Biochemist: What are the target and the starting design?

Structural biologist: The target is a DUF3168 domain-containing protein: MEQLMSDLLRQIAEKMGNLVEVVDEDYGQLDALKNGEPVYPVAFPCVLVGIPETVWGNLKADTQRGEPTLSVRLAFDCGVQPPVDESTAVERAMQRYQLVKRLNDAVQGWGFEGCRSAAVRTKSVQTVEPGNVKVYEQQYAVMVIEREVRTA

The starting design is a 72-residue minibinder: HLEERIREVLREALRRLFANELFQEMVRDYEEAAAAGSAEAEALGKLLIKITSQNLRRHARRFLRREAEAQQ

Predicted complex (target, then binder):
Amino acid sequence: MEQLMSDLLRQIAEKMGNLVEVVDEDYGQLDALKNGEPVYPVAFPCVLVGIPETVWGNLKADTQRGEPTLSVRLAFDCGVQPPVDESTAVERAMQRYQLVKRLNDAVQGWGFEGCRSAAVRTKSVQTVEPGNVKVYEQQYAVMVIEREVRTA
Amino acid sequence: HLEERIREVLREALRRLFANELFQEMVRDYEEAAAAGSAEAEALGKLLIKITSQNLRRHARRFLRREAEAQQ
């Protein structure tokens, strides 16, 4: 599991790190409020990566199968209303979706050591956080097998 | 001296950006849209400029911050 997070972060940072301001593990950066106001400790656009949940099942006495959910959130600061440049809503949405597409290109079908399957997107979620921060979350499934190590 | 050091930082930043495979795909998408006369081309071109500008600005800020710390 620890290897999964580091490999996922490395993959995304390698592919997207030059295209966005921040790539980091998600530890609540977008929940950072002070007196009800956002004080987000990240520059935008940013990619925040997590493994929020893993479902475990037993295959046999010493072996478990895990299905971790990978969460990859791409966030944009849309706080200026109306826009100060001449851009249109269509143009701005298209630009955001281009980066969403490239982020999915970096993760969909990615295989790493320690997993028994390549990453497959299972869910797309869009949300808005305080301060008009638009978040595009893609969730992926992978499979892992863990076996107990016996002491000799 | 300082100017030469900043120039080197920015040159390396551009080299890495232009070598990025996803960036190269975005450039190809832009070229294809432009050749087709698609309205998408303008949005893609502006995006590529924004990404490049933000990348250079980020690396320049990082360099200047390190210089300020070294002069303490």
């Amino acid at each position: 599991m620890e290897q999964l997070m580091s490999d996922l972060l490395r993959q995304i940072a390698e592919k997207m790190g030059n295209l966005v301001e921040v790539v980091d593990e998600d530890y609540g950066q977008l929940d950072a409020l002070k007196n009800g106001e956002p004080v987000y400790p990240v520059a935008f656009p940013c990619v925040l990566v997590g493994i929020p949940e893993t479902v475990w099942g037993n295959l046999k006495a010493d072996t478990q199968r895990g299905e971790p959910t990978l969460s990859v959130r791409l966030a944009f600061d849309c706080g200026v209303q109306p826009p100060v440049d001449e851009s249109t809503a269509v143009e701005r949405a298209m630009q955001r979706y281009q980066l969403v597409k490239r982020l999915n290109d970096a993760v969909q079908g990615w295989g790493f050591e320690g997993c028994r399957s390549a990453a497959v997107r299972t869910k797309s979620v869009q949300t808005v956080e305080p301060g008009n921060v638009k978040v595009y979350e893609q969730q992926y499934a992978v499979m892992v097998i863990e076996r107990e190590v016996r002491t000799a | 001296h300082l100017e030469e050091r900043i120039r080197e930082v920015l040159r390396e930043a551009l080299r890495r950006l232009f070598a990025n495979e996803l960036f190269q795909e975005m450039v190809r998408d832009y070229e294809e849209a432009a050749a087709a006369g698609s309205a998408e081309a303008e949005a893609l071109g502006k995006l590529l400029i924004k990404i490049t500008s933000q990348n250079l600005r980020r690396h320049a800020r990082r360099f200047l911050r390190r210089e300020a710390e070294a002069q303490q």

Every structure and binding outcome here is computed rather than measured.

Biochemist: How does the binder sit?

Structural biologist: Mostly through its second and third helices. On the second, L22, F23 and M26 lie against a target patch formed by K15, L19 and R102. Binder E21 makes a salt bridge with target K15, and binder E25 and D29 pair with target R102. The third helix runs along target E91, M94, Q95 and Q98, using E40, A43, L44, K46 and L47. Further along, binder I51 rests on target L19, N55 hydrogen-bonds to the backbone of target N18, and R58 pairs with the target's E21.

Biochemist: What does L22V do, in the binder's second helix?

Structural biologist: The modelled interface improves, and this becomes the current lead. Leucine lies against target K15 and R102; valine keeps both and adds L19. Binder N20 also gains a hydrogen bond to the backbone of target E14. The shorter side chain may let the start of this helix settle more snugly.

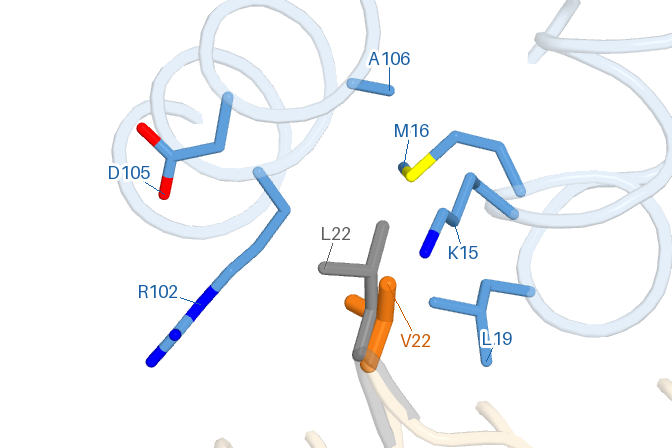
L22V among target K15, L19 and R102, with the old side chain gray, the new one orange and target residues blue. Here and below, any dashes link polar atoms that lie close in one sampled model; the text counts only contacts that most of the models share.

Biochemist: What about K46H with R58H, both in the third helix?

Structural biologist: That is a far poorer predicted binder, so both are dropped. In the current lead, K46 pairs with target E91 and bonds to the E86 backbone, while R58 pairs with target E21 and bonds to the V20 backbone. The variant has no reliable placement. Histidine is shorter and mostly uncharged, so it probably suits these acidic partners less, though either change could be responsible.

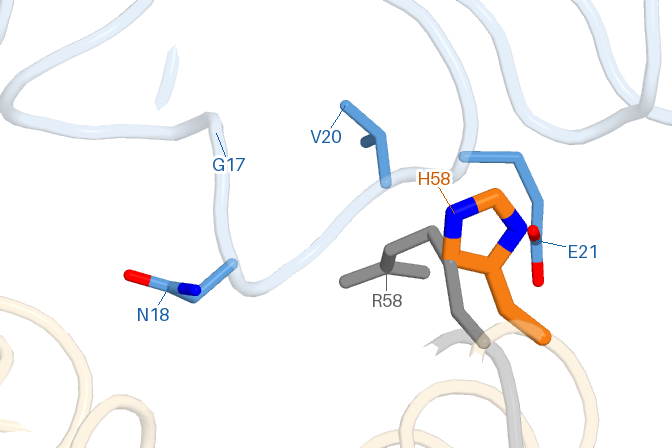
R58H with target G17, N18, V20 and E21.

Biochemist: And D29G together with N55Q?

Structural biologist: Predicted binding is greatly reduced, and the current lead stays. The binder adopts another pose. G29 has no stable contact to replace the salt bridge with target R102, and Q55 lies against target V39 instead of bonding to the N18 backbone. Glycine removes a charge and may loosen the second helix, but the two effects cannot be separated.

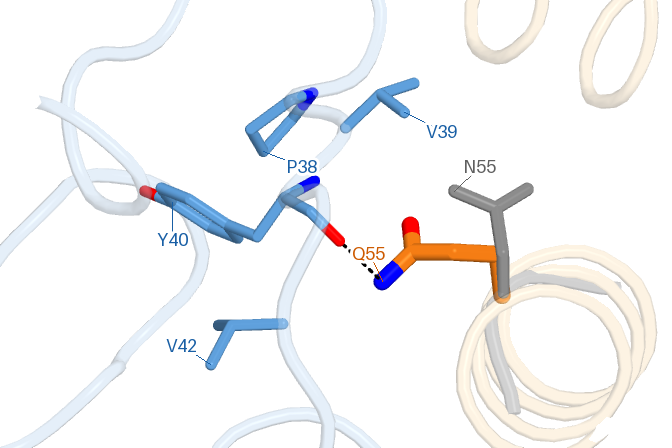
N55Q with target P38, V39, Y40 and V42, the previous binder overlaid on the new pose.

Biochemist: How do E42R and H59N fare in the third helix?

Structural biologist: The design ranks higher, and both changes enter the current lead. Binder E42 sits close to target E91, negative against negative, whereas arginine lies along E91 and forms a salt bridge. Position 59 has no lasting target contact before or after. Turning repulsion into attraction is the likely explanation, although this round does not isolate it.

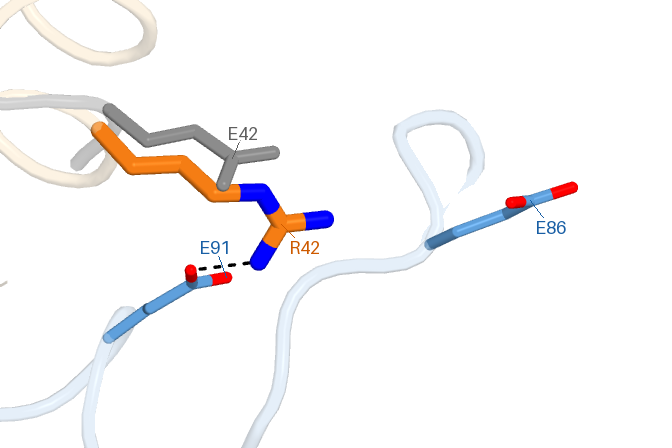
E42R with target E86 and E91.

Biochemist: What happens with V22F and A70R?

Structural biologist: Predicted binding is essentially unchanged, so neither is kept. Phenylalanine retains valine's contacts and extends to target M16, D105 and A106, and binder M26 now meets target L19. However, binder N20 loses its bond to the target E14 backbone, which may offset the additions. Position 70, near the binder's end, stays clear of the target.

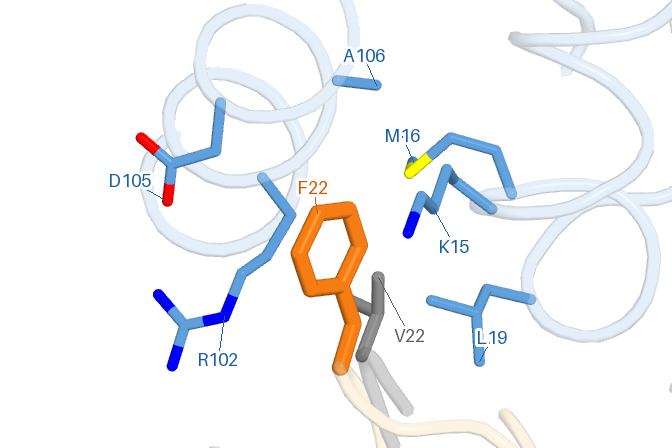
V22F with target K15, M16, L19, R102, D105 and A106.

Biochemist: And N55V by itself?

Structural biologist: It ranks about level with the current lead, which stands. Valine cannot make asparagine's hydrogen bond to the target N18 backbone and only grazes that residue. Binder L17 also loses touch with N18, and R58 loses its bond to the target V20 backbone. Those contacts appear dispensable here.

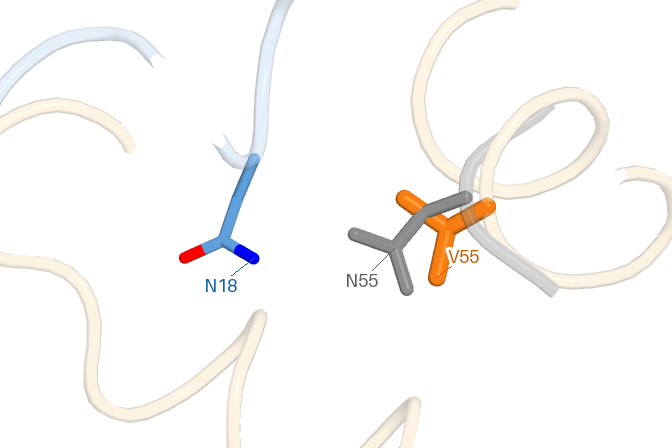
N55V beside target N18.

Biochemist: What about K46A with Q54I?

Structural biologist: The modelled interface deteriorates, and the pair is discarded. Alanine gives up lysine's salt bridge with target E91 and its bond to the D85 backbone, merely brushing Q95. Isoleucine lies against target V20, E21 and P45, where glutamine hardly makes contact. Meanwhile binder R58 gains a bond to the target G17 backbone but loses its salt bridge with target E21. Either site could account for the decline.

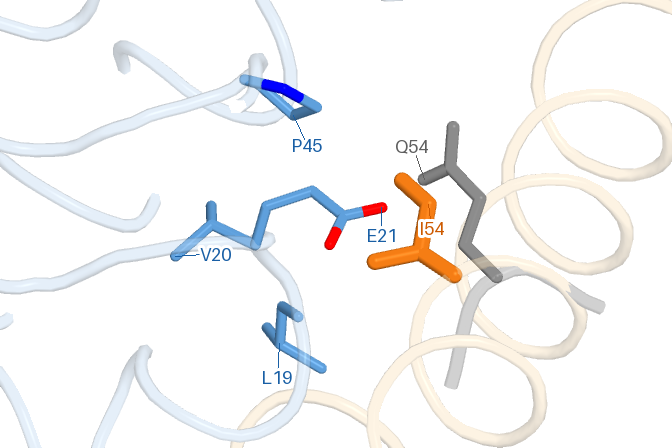
Q54I with target L19, V20, E21 and P45.

Biochemist: What does V22F do alone?

Structural biologist: The ranking hardly moves, so valine stays. The ring again reaches target M16, D105 and A106 while keeping K15 and R102. Contact with target L19 passes from binder position 22 to M26, and binder N20 again loses its bond to target E14. There is room for a ring, but covering more surface brings no predicted gain.

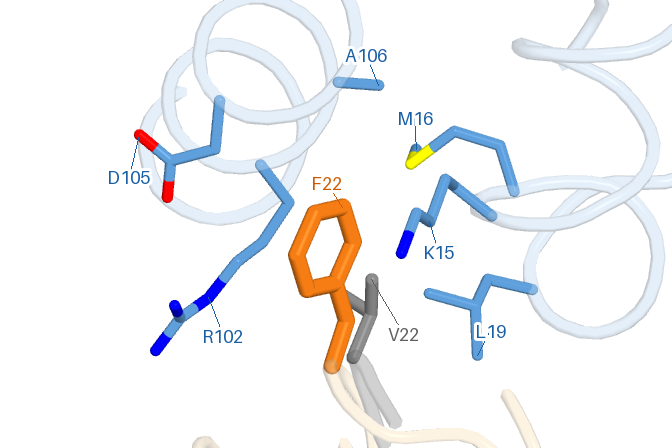
V22F among target K15, M16, L19, R102, D105 and A106.

Biochemist: And I51H, in the third helix?

Structural biologist: Predicted binding is sharply reduced, and the change is rejected. Isoleucine rests on target L19, whereas histidine leaves the binder without a dependable pose. Binder V22 and F23 also meet L19, so a polar ring probably disrupts a shared hydrophobic cluster.

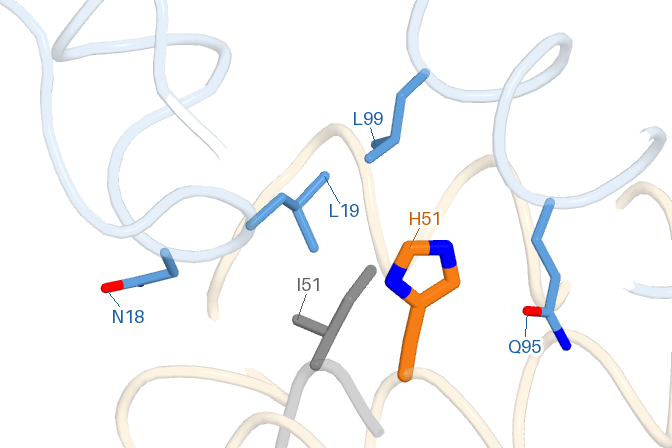
I51H with target N18, L19, Q95 and L99.

Biochemist: How about L47M, one turn earlier?

Structural biologist: It ranks lower, so leucine remains. Leucine lies across target Q95 and Q98, but methionine keeps only Q95. Both are hydrophobic, which suggests that shape matters: leucine's branched end seems to span the two glutamines better than a flexible, unbranched chain.

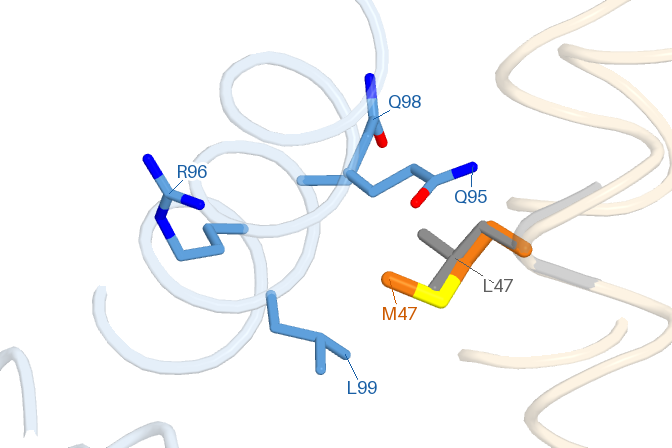
L47M with target Q95, R96, Q98 and L99.

Biochemist: What does F23V do in the second helix?

Structural biologist: It gives a poorer predicted binder and is not carried forward. Valine still touches target L19, as phenylalanine does, but neighbouring binder V22 no longer reaches it. The large ring may fill out the cluster and help position its neighbour.

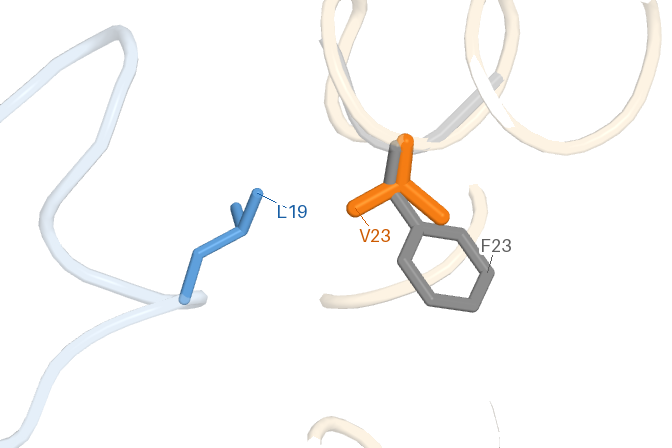
F23V beside target L19.

Biochemist: And M26S, on the same helix?

Structural biologist: The modelled interface deteriorates badly, so methionine stays. It lies along target R102, while serine makes no stable contact and the binder takes a different pose. Arginine has a hydrocarbon stem as well as a charged tip, and a small polar residue presumably cannot cover it.

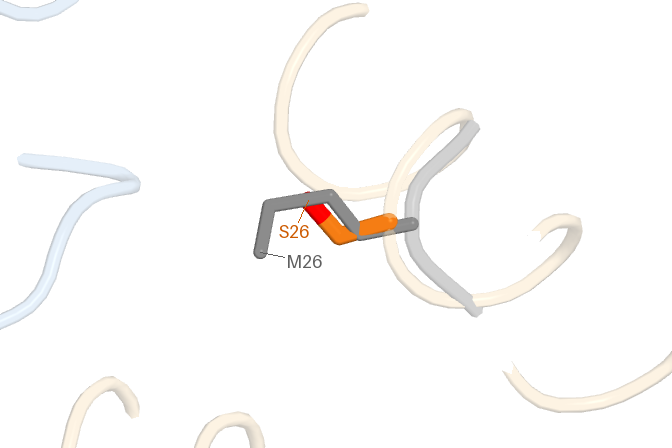
M26S, with the previous binder overlaid on the new pose and no target residue near enough to draw.

Biochemist: What comes of R42Y with Q54F?

Structural biologist: The design ranks far lower, and neither is retained. Tyrosine still lies against target E91 but cannot form arginine's salt bridge. Phenylalanine meets target L19, V20 and E21, much more than glutamine does. Binder R58 trades its side-chain pairing with target E21 for backbone bonds to target G17 and E21, and binder L17 leaves target N18. Both lost salt bridges are plausible causes. Q54I accompanies the same R58 loss, hinting that hydrophobic bulk at 54 disturbs it.

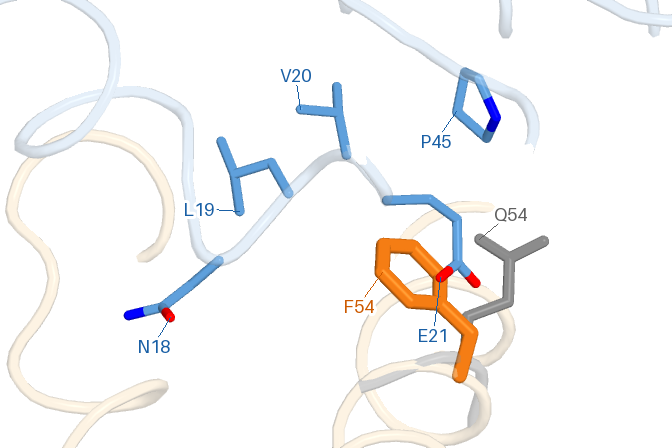
Q54F with target N18, L19, V20, E21 and P45.

Biochemist: And V22F combined with D29E?

Structural biologist: Predicted binding stays about the same, and the current lead is retained. The pose shifts, leaving neither new residue in stable contact with the target. V22's contacts, D29's salt bridge to target R102 and N20's bond to target E14 all disappear. The contacts do not explain why the ranking holds.

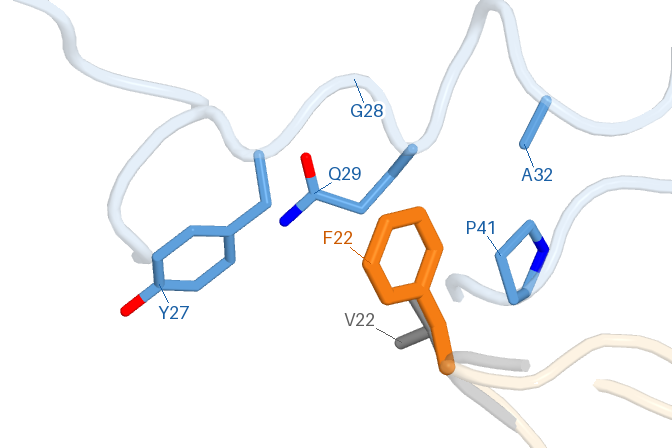
V22F with target Y27, G28, Q29, A32 and P41, the previous binder overlaid on the new pose.

Biochemist: What about R65Q, late in the third helix?

Structural biologist: The modelled interface is neither better nor worse, and the change is not adopted. Neither side chain holds a target contact, so this charge probably contributes little.

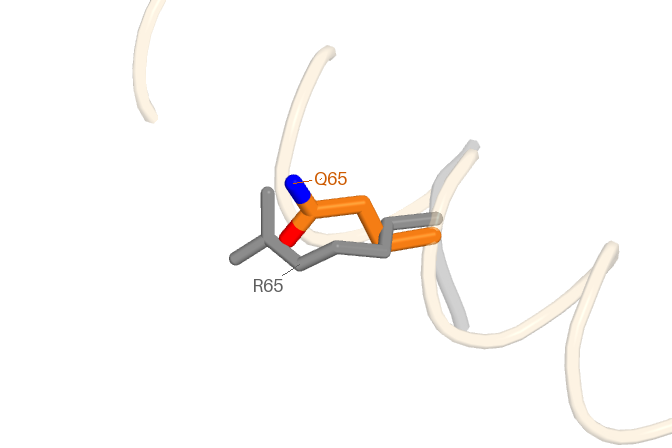
R65Q, with no target residue near enough to draw.

Biochemist: How do L47V and N55S fare together?

Structural biologist: They make a much poorer predicted binder and are dropped. L47 spans target Q95 and Q98, and N55 bonds to the target N18 backbone; with both shortened, no trustworthy pose emerges. Since N55V is tolerated and L47M is not, I suspect position 47, but the pairing leaves that unproven.

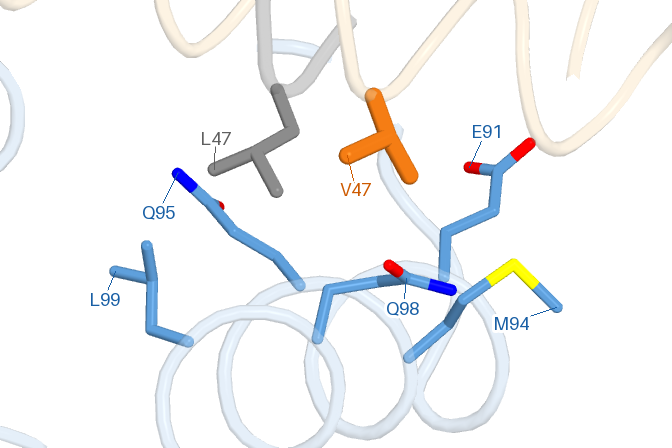
L47V with target E91, M94, Q95, Q98 and L99.

Biochemist: And V22F with A43N?

Structural biologist: The rank is much the same, so neither is taken up. Asparagine keeps alanine's backbone bond to target Q95 and adds hydrogen bonds to Q95 and the target E91 backbone, but loses target M94. F22 again reaches target M16, D105 and A106. Binder M26 moves from target R102 to L19, E25 approaches the like-charged target D105, and N20 loses its bond to target E14. Gains and losses may cancel.

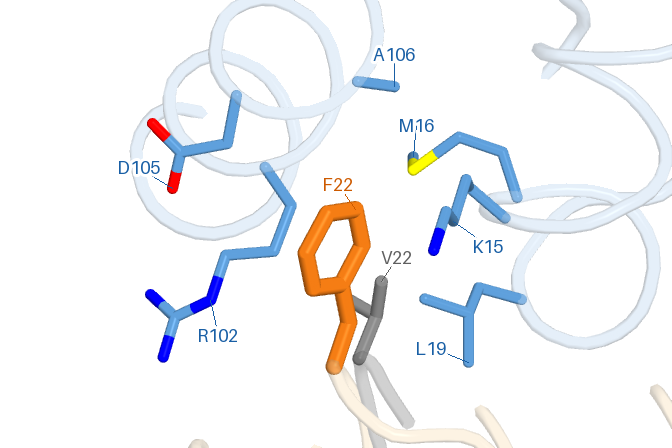
V22F surrounded by target K15, M16, L19, R102, D105 and A106.

Biochemist: What does K46I do?

Structural biologist: Predicted binding is effectively unchanged, and lysine stays. Isoleucine gives up the salt bridge with target E91 and the bond to the D85 backbone, only skimming target D85, S87, E91 and Q95. The charge at 46 therefore looks optional, perhaps because binder R42 already pairs with E91.

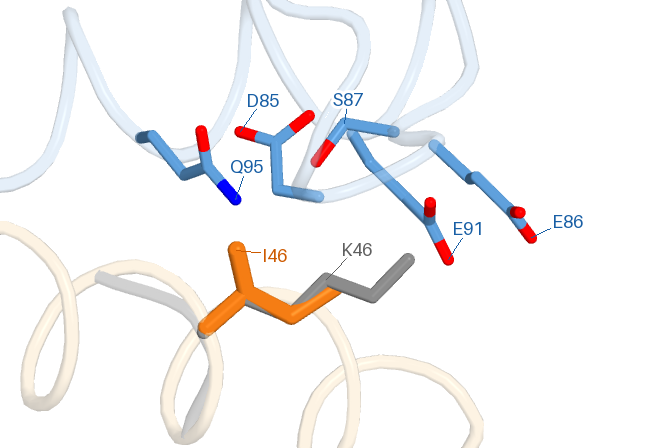
K46I with target D85, E86, S87, E91 and Q95.

Biochemist: Which design is best overall?

Structural biologist: The one carrying L22V, E42R and H59N, which ranks far above the start and has a confidently predicted interface: HLEERIREVLREALRRLFANEVFQEMVRDYEEAAAAGSAEARALGKLLIKITSQNLRRNARRFLRREAEAQQ

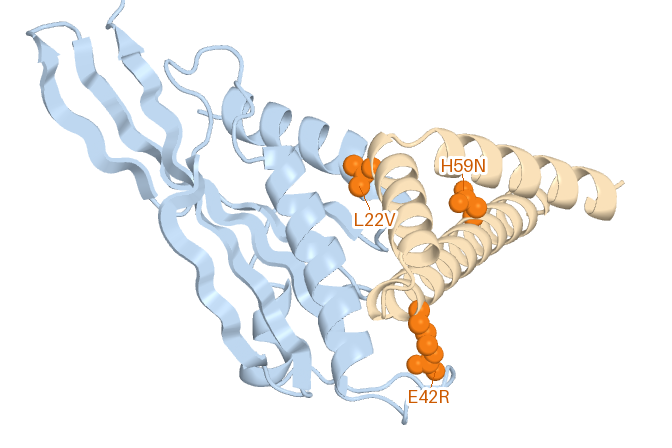
The final complex, with the target pale blue, the binder pale orange and side chains that differ from the start as orange spheres.

Biochemist: So what does this target want from a binder?

Structural biologist: The predictions favor hydrophobic cover around target L19 and the stem of R102. That means isoleucine at binder position 51, a large ring at 23, methionine at 26, and valine rather than leucine at 22, where phenylalanine does about as well. Leucine at 47 suits target Q95 and Q98.

Around that core, they favor complementary charges: binder R42 facing target E91, R58 facing target E21, and acidic residues at binder 21, 25 and 29 facing target K15 and R102. None of these is tested alone, so that advice is less certain. Binder position 46 accepts isoleucine, 55 accepts valine, and 65 and 70 seem to matter little.

The predictions argue against polar replacements at 26 or 51, shrinking 23, reshaping 47 and, more tentatively, an acid at 42 or hydrophobic bulk at 54. Extra contacts do not by themselves make a better predicted binder.